# A nanobody against a sigma-70 family factor

The target is an RNA polymerase sigma factor of the sigma-70 family from Actinomycetes, possibly just one domain of it.

Target sequence: MNRQPADFGTFYLQSRDGCLRAVYGTVGNLSLAEELVAEGFARAFASWRKVSVHPAPGAWVVRTALNLHISWWRRRRHETAWDQRFDRLDQAPAEPPLDAHVLAAVKALPLRQREVIALRVFMDLDTQDTAQALGIAPGTVKAHLSRAMATLRNELAARLIEEESR

Starting nanobody: QVQLVESGGGLVQPGGSLRLSCAASGFFFEFYAIYWVRQAPGKGPEWLSHMFVLIGSTKYTDSVKGRFTISRDNAKNTLYLQMNSLKPDDTAVYYCVARMAGFGWSDYWGQGTQVTVSS

Here is the predicted structure of the unmutated complex.
């Protein structure tokens, strides 16, 4: 159980990758997502007394990063585009187009379903923490997740069939 | 905490078969691709095959296609690698690796299991 980490360092190590996935899933640019997440954690560190008692400190970081994105966008006029690059190892096969389709399919979900996917899947929060972060009942989180997963499964399975028929 | 535990390795004669297991825990399994990777002594890692768990799609590299098959236990977060027609060149440590679909920087590695194919 990692509800209230004793210090910031433990929180950072436990939540950095999830926060990065959630922000990247929203802004579509890995370099930008890394900058936003780094600043979000810097602000969490500066306000650690307040953040450490937040019901979902990782969600606090993600929201802070996304708010920064809006502010930075207005000043810098950054283009927002999905980053289709996949991380590659020397001998790893190229990831199939399906990975890009997964992120696109998540983006097409209704907002509440996207929020639940971001917290439950990308940040790996459990149902209770997700419910608290979104201000909804745990049963509602489960319903949104179930609908989102069914939609994703159907759309991605259909895409796979089309690729195999070629 | 993401955990991957491989098992099922051992010594087998050429032409024989083994089934490796990858037991996964501590994450939302369905959004991951689970890879099988092997590393022979003195060689770099070779990424053999994977399954994208959500839809069950699979891919294999040419060196193992037709001989190796990935499968999943629907009741458990466990993937299997069935290895048939084993050759001495298949001797290596075999790892399972989890990568969340769409994200390439959060790879989780198991400890590995040794497979030795010799007379």
């Amino acid at each position: 159980m990692n509800r209230q980490p004793a210090d910031f360092g433990t929180f950072y190590l436990q939540s950095r990758d999830g926060c990065l996935r959630a922000v990247y899933g929203t802004v579509g640019n890995l370099s930008l997502a890394e900058e936003l997440v780094a600043e979000g954690f810097a602000r969490a560190f500066a306000s650690w007394r307040k953040v450490s008692v937040h019901p979902a400190p990782g969600a606090w970081v993600v929201r802070t990063a996304l708010n920064l994105h809006i502010s930075w966008w207005r000043r810098r006029r950054h283009e927002t585009a999905w980053d289709q690059r996949f991380d590659r190892l020397d001998q790893a096969p190229a990831e199939p187009p399906l990975d890009a389709h997964v992120l696109a399919a998540v983006k097409a979900l209704p907002l509440r379903q996207r929020e639940v996917i971001a917290l439950r899947v990308f940040m790996d929060l459990d149902t209770q923490d997700t419910a608290q972060a979104l201000g909804i009942a745990p049963g509602t989180v489960k319903a949104h997740l179930s609908r989102a997963m069914a939609t994703l499964r159907n759309e991605l399975a259909a895409r796979l069939i089309e690729e195999e028929s070629r | 905490q993401v955990q991957l535990v491989e098992s099922g390795g051992g010594l087998v004669q050429p032409g024989g078969s083994l089934r490796l297991s990858c037991a996964a825990s501590g994450f939302f399994f369905e959004f991951y691709a689970i890879y099988w990777v092997r590393q022979a002594p003195g060689k770099g890692p070779e990424w053999l095959s994977h399954m994208f768990v959500l839809i069950g799609s699979t891919k294999y590299t040419d060196s193992v296609k037709g001989r190796f098959t990935i499968s999943r236990d629907n009741a458990k977060n466990t993937l299997y690698l069935q290895m048939n027609s084993l050759k001495p060149d298949d001797t290596a440590v075999y790892y399972c690796v989890a990568r969340m679909a769409g994200f390439g920087w959060s790879d989780y590695w198991g400890q590995g299991t040794q497979v030795t194919v010799s007379s």

The site is largely helical. One side presents target L20, R21, Y24 and L30; the middle, L98, V102, L103, V121 and F122; and the other side, a helix running from L145 to E164. Both chains are numbered sequentially, without an antibody scheme.

All structures and binding effects here are model predictions, not experimental findings. Each round mutates the current lead, the best design so far.

## CDR1 and CDR3 across the middle of the site

Round 1 combines F31Y and S106W. Binder F31 lies among target V102, V121, F122, M149 and L152, while S106 hydrogen-bonds to target R21. Set against the starting design, the variant's predicted affinity comes out behind, and no reliable binding mode emerges. A hydroxyl in nonpolar surroundings or the bulky indole could be responsible.

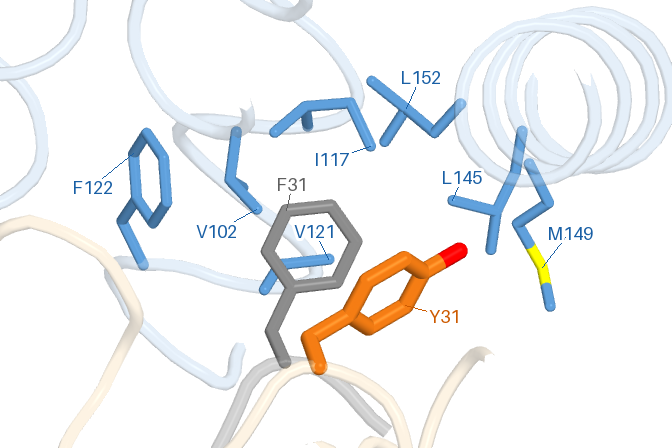
F31Y near target V102, V121, F122 and M149, with the old side chain gray, the new one orange and target residues blue. Only one of the repeated predictions is pictured each time, with dashes for its possible hydrogen bonds; the description keeps to bonds found in a majority of the models.

Round 2 pairs F103K with G104Y. Binder F103 contacts target R21, Y24, L103 and F122; G104 has no lasting partner. Compared with the current lead, predicted binding is far weaker, with no dependable placement. Lysine plausibly suits this ring-lined patch poorly, especially beside a positive arginine, though the pair leaves the cause open.

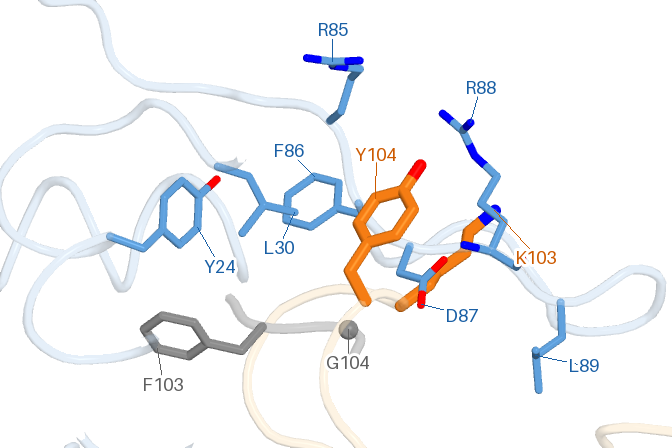
F103K and G104Y overlaid on the earlier pose, near target Y24, L30 and F86.

## CDR2 and the middle of CDR3

Round 3 makes S57H and G102A. Binder S57 touches target L160, and G102 grazes target Y24, D99 and L103. The variant is predicted to bind about as well as the current lead and is not kept. H57 still meets L160, while A102 contacts target D99, V102 and L103 and hydrogen-bonds to D99 through its backbone. A methyl apparently fits, but the pair brings no net benefit.

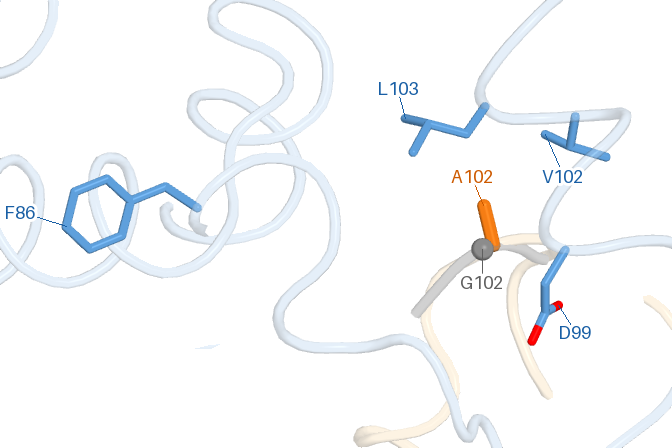
G102A beside target D99, V102 and L103.

Round 4 introduces I55W and S57F. Binder I55 rests against target L98, R153, L156, A157 and L160, with S57 also at L160. Together the mutations strongly disfavor predicted binding, and the complex cannot be modelled with confidence. Two large rings may crowd this helix face.

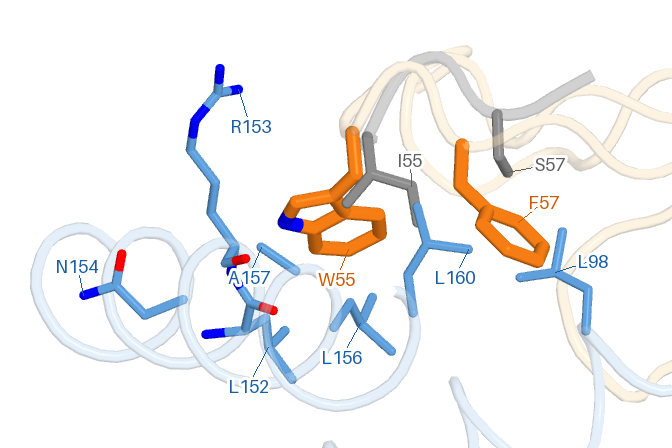
I55W and S57F near target L98, R153, L156 and L160.

Round 5 tests G104Y alone, replacing the glycine that lacks a steady partner. Its predicted affinity comes out ahead, and it becomes the current lead. Y104 only brushes target Y24, L30, F86, D90 and D99, but hydrogen bonds appear from the binder's L54 backbone to target R153 and from binder Y108 to target R21. The benefit may be indirect, perhaps through a stiffer loop. It also points to F103K as the liability in round 2.

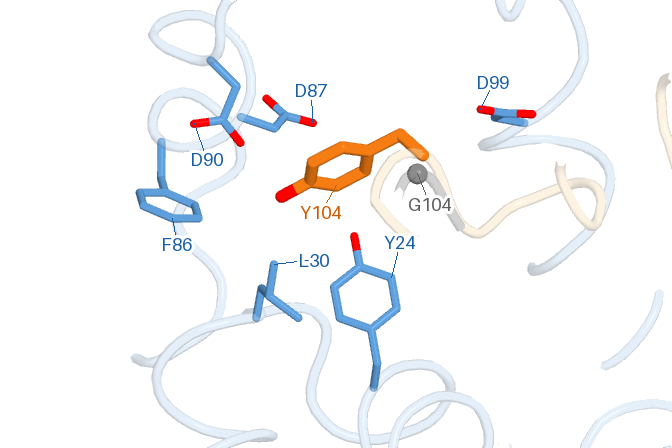
G104Y among target Y24, L30, F86, D90 and D99.

## The target's N-terminal helix and its neighbors

Round 6 combines W105F and S106L. Binder W105 covers target L20, R21, Y24 and L30, while S106 now hardly reaches R21. Predicted binding is stronger than the current lead's, and both mutations are carried forward. F105 keeps L20, Y24 and L30, and L106 lies against target D17 and R21. Binder F27, F28 and Y104 gain target D124, R120 and E95, respectively, although F28 leaves M149. The smaller ring and leucine may share the surface more efficiently, but neither can be credited alone.

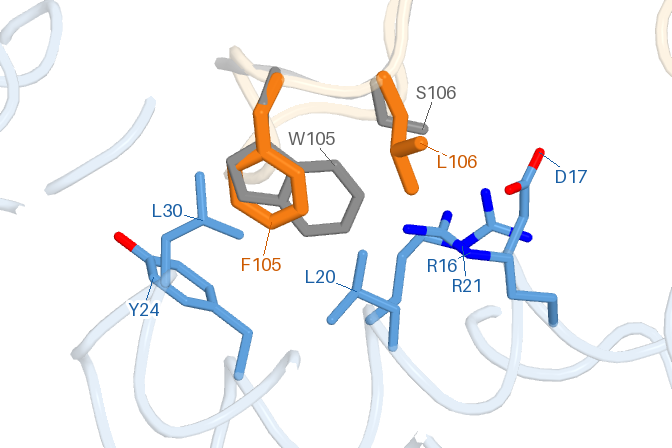
W105F and S106L against target D17, L20, R21, Y24 and L30.

Round 7 makes G102S and F103S. The binder's G102 backbone hydrogen-bonds to target D99, and F103 retains target R21, Y24, L103 and F122. The variant is expected to bind far worse, and its position is unresolved. Losing the ring is the likelier cause, consistent with round 2.

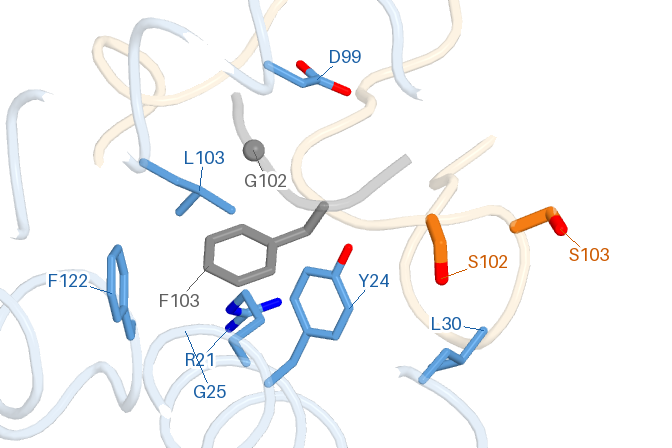
F103S and G102S overlaid on the earlier pose, near target R21, Y24, D99 and F122.

Round 8 pairs I55P with G102E. Binder I55 now contacts target R153 and L156, and G102 holds its bond to target D99. The pair heavily disfavors modelled binding, leaving no credible docking. Proline could distort CDR2, and glutamate would bring a negative charge near D99.

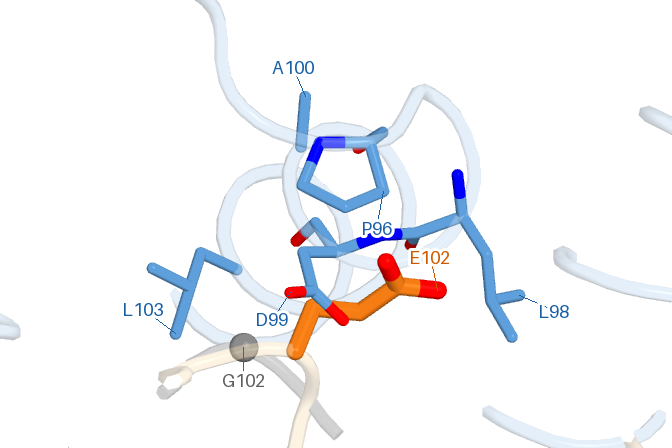
G102E overlaid on the earlier pose, near target L98, D99 and L103.

Round 9 tries F105P, changing the ring that contacts target L20, Y24 and L30. Predicted affinity falls far behind the current lead's, without a trustworthy complex. Proline both removes the aromatic surface and constrains the backbone, and either could matter.

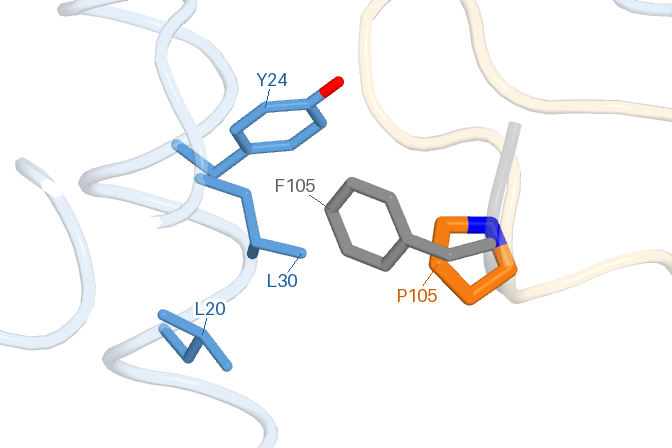
F105P near target L20, Y24 and L30.

Round 10 puts F105L at the same spot, against target L20, Y24 and L30. Predicted binding is much weaker, and the orientation is again uncertain. Since tryptophan and phenylalanine both fit here, the patch seems to need a flat ring, beyond mere hydrophobicity.

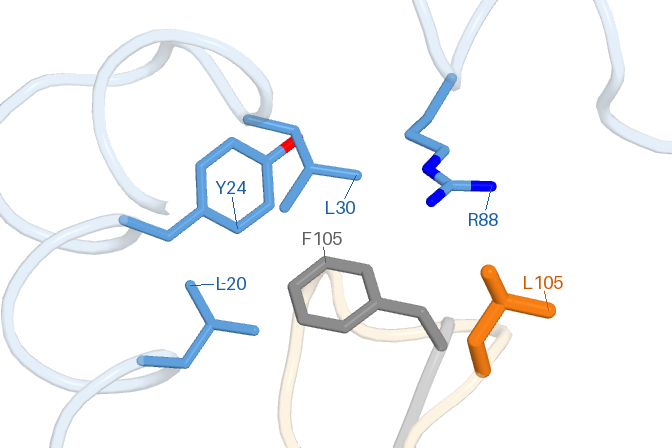
F105L near target L20, Y24, L30 and R88.

## The V121 patch and the target's last helix

Round 11 makes M100I, where binder methionine spans target R21, V121 and F122. The variant is predicted to bind far worse. I100 keeps R21 and F122 but misses V121. Binder F27, F28 and L106 lose target D124, R120 and R21, while F31 and Y104 gain target V106 and L30. The shorter, branched side chain probably lacks methionine's flexible reach.

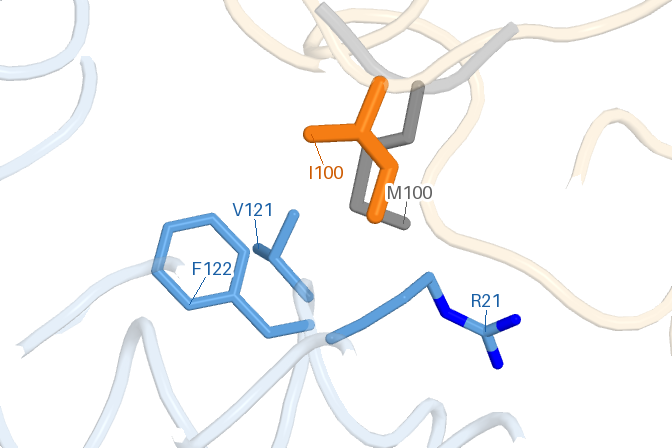
M100I beside target R21, V121 and F122.

Round 12 tests I55T, replacing the isoleucine at target R153 and L156. The mutation strongly disfavors predicted binding. T55 contacts target L156, A157 and L160, binder F52 gains L160, and binder S57 hydrogen-bonds to target E164. These contacts do not explain the loss, though a smaller, polar side chain may cover the leucines poorly.

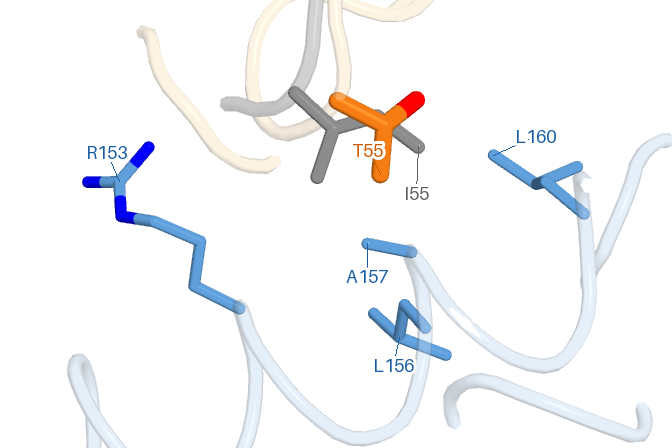
I55T against target R153, L156, A157 and L160.

Round 13 combines F52Y and M100Y. Binder F52 touches target L98, V102 and L156; M100 touches target R21, V121 and F122. Computed affinity comes out far behind. Y52 moves to target P97 and L98, while Y100 keeps methionine's partners and adds hydrogen bonds to target D124 and the V121 backbone. Those bonds may not repay the cost of burying hydroxyls or displacing the ring at 52.

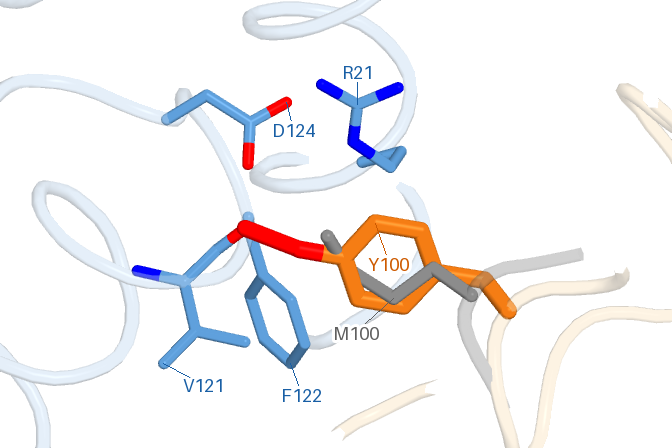
M100Y among target R21, V121, F122 and D124.

Round 14 makes F28V and R99Y. Binder F28 covers target R120, V121 and L145, while R99 skims target P96 and D99. Against the current lead, predicted binding is far weaker. V28 retains only V121; Y99 settles against P96 and D99, and binder Y35 also reaches P96. Reduced coverage at 28 is a plausible cause, though losing arginine near D99 could contribute.

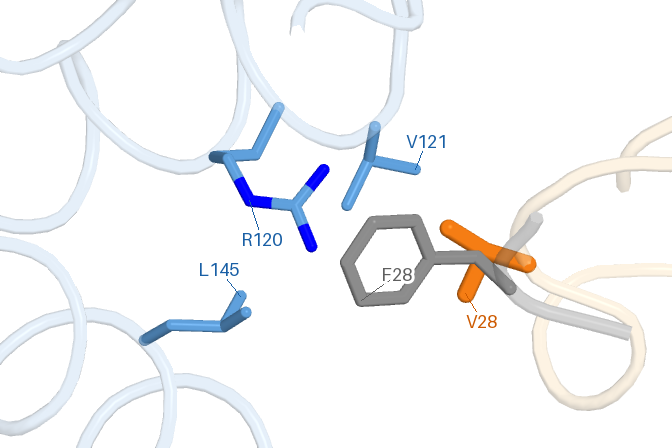
F28V near target R120, V121 and L145.

Round 15 pairs E30L with F105A. Binder E30 forms a salt bridge with target R153, and F105 contacts target L20, Y24 and L30. The variant is expected to bind much worse, with no settled pose. The missing ring could suffice, given rounds 9 and 10, so the salt bridge's value remains unknown.

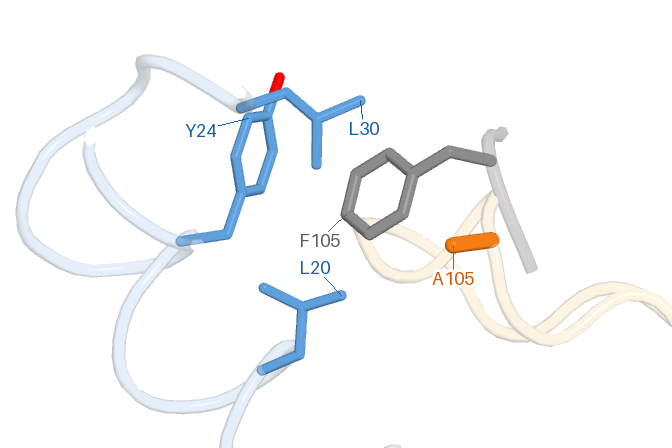
F105A overlaid on the earlier pose, near target L20, Y24 and L30.

Round 16 introduces L54R, where binder leucine lies against target L152 and R153. It sharply disfavors predicted binding and yields no convincing complex. Arginine probably sacrifices nonpolar contact while placing like charges together.

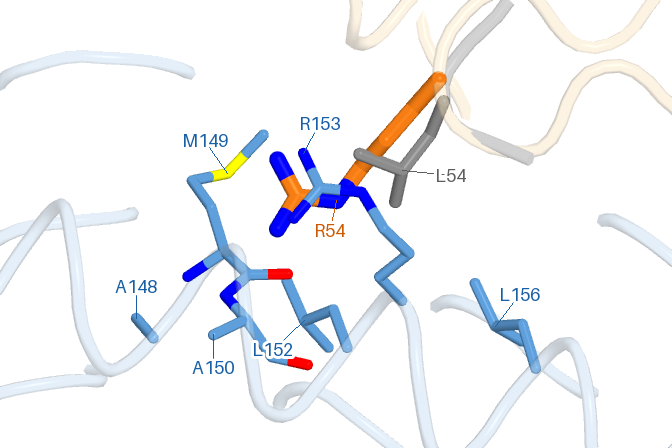
L54R overlaid on the earlier pose, near target M149, L152 and R153.

Round 17 combines F31M and S57R. Binder F31 touches target V102, V121, M149 and L152, while S57 now has no consistent partner. Predicted affinity comes out ahead, and both mutations are kept. M31 retains all but V102, R57 lies along target L160 and forms a salt bridge with E164, and binder Y104 gains target L30. The charge pair is an attractive explanation, but methionine's adaptability may also help.

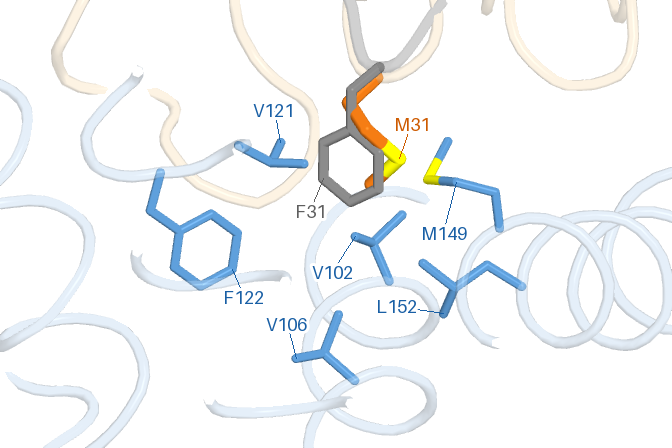
F31M among target V102, V121, M149 and L152.

## What this target wants from a binder

The best design carries F31M, S57R, G104Y, W105F and S106L. It is predicted to bind far better than the start, through a confidently modelled interface.

Final nanobody: QVQLVESGGGLVQPGGSLRLSCAASGFFFEMYAIYWVRQAPGKGPEWLSHMFVLIGRTKYTDSVKGRFTISRDNAKNTLYLQMNSLKPDDTAVYYCVARMAGFYFLDYWGQGTQVTVSS

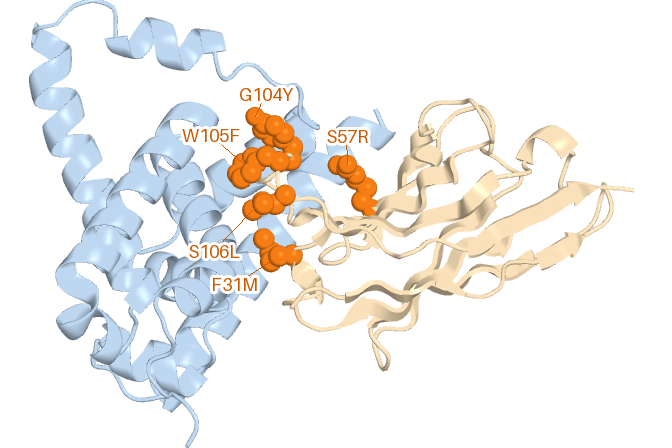
The final complex, with the target pale blue, the binder pale orange and side chains that differ from the start as orange spheres.

The predictions favor an aromatic stretch in CDR3: F103 against target R21, Y24, L103 and F122, tyrosine at 104, and a ring at 105 over target L20, Y24 and L30. Flexible M100 suits the target's V121 and F122 patch, while binder L54 and I55 supply aliphatic contact along the last helix.

Paired mutations give less certain support to phenylalanine at binder positions 28 and 52, methionine at 31, leucine at 106, a small residue at 102, and arginine at 57 facing target E164.

The predictions argue against removing the rings at 103 or 105, branching at 100, a positive charge at 54 and a small polar residue at 55. Added hydrogen bonds do not appear to compensate for a disturbed nonpolar fit.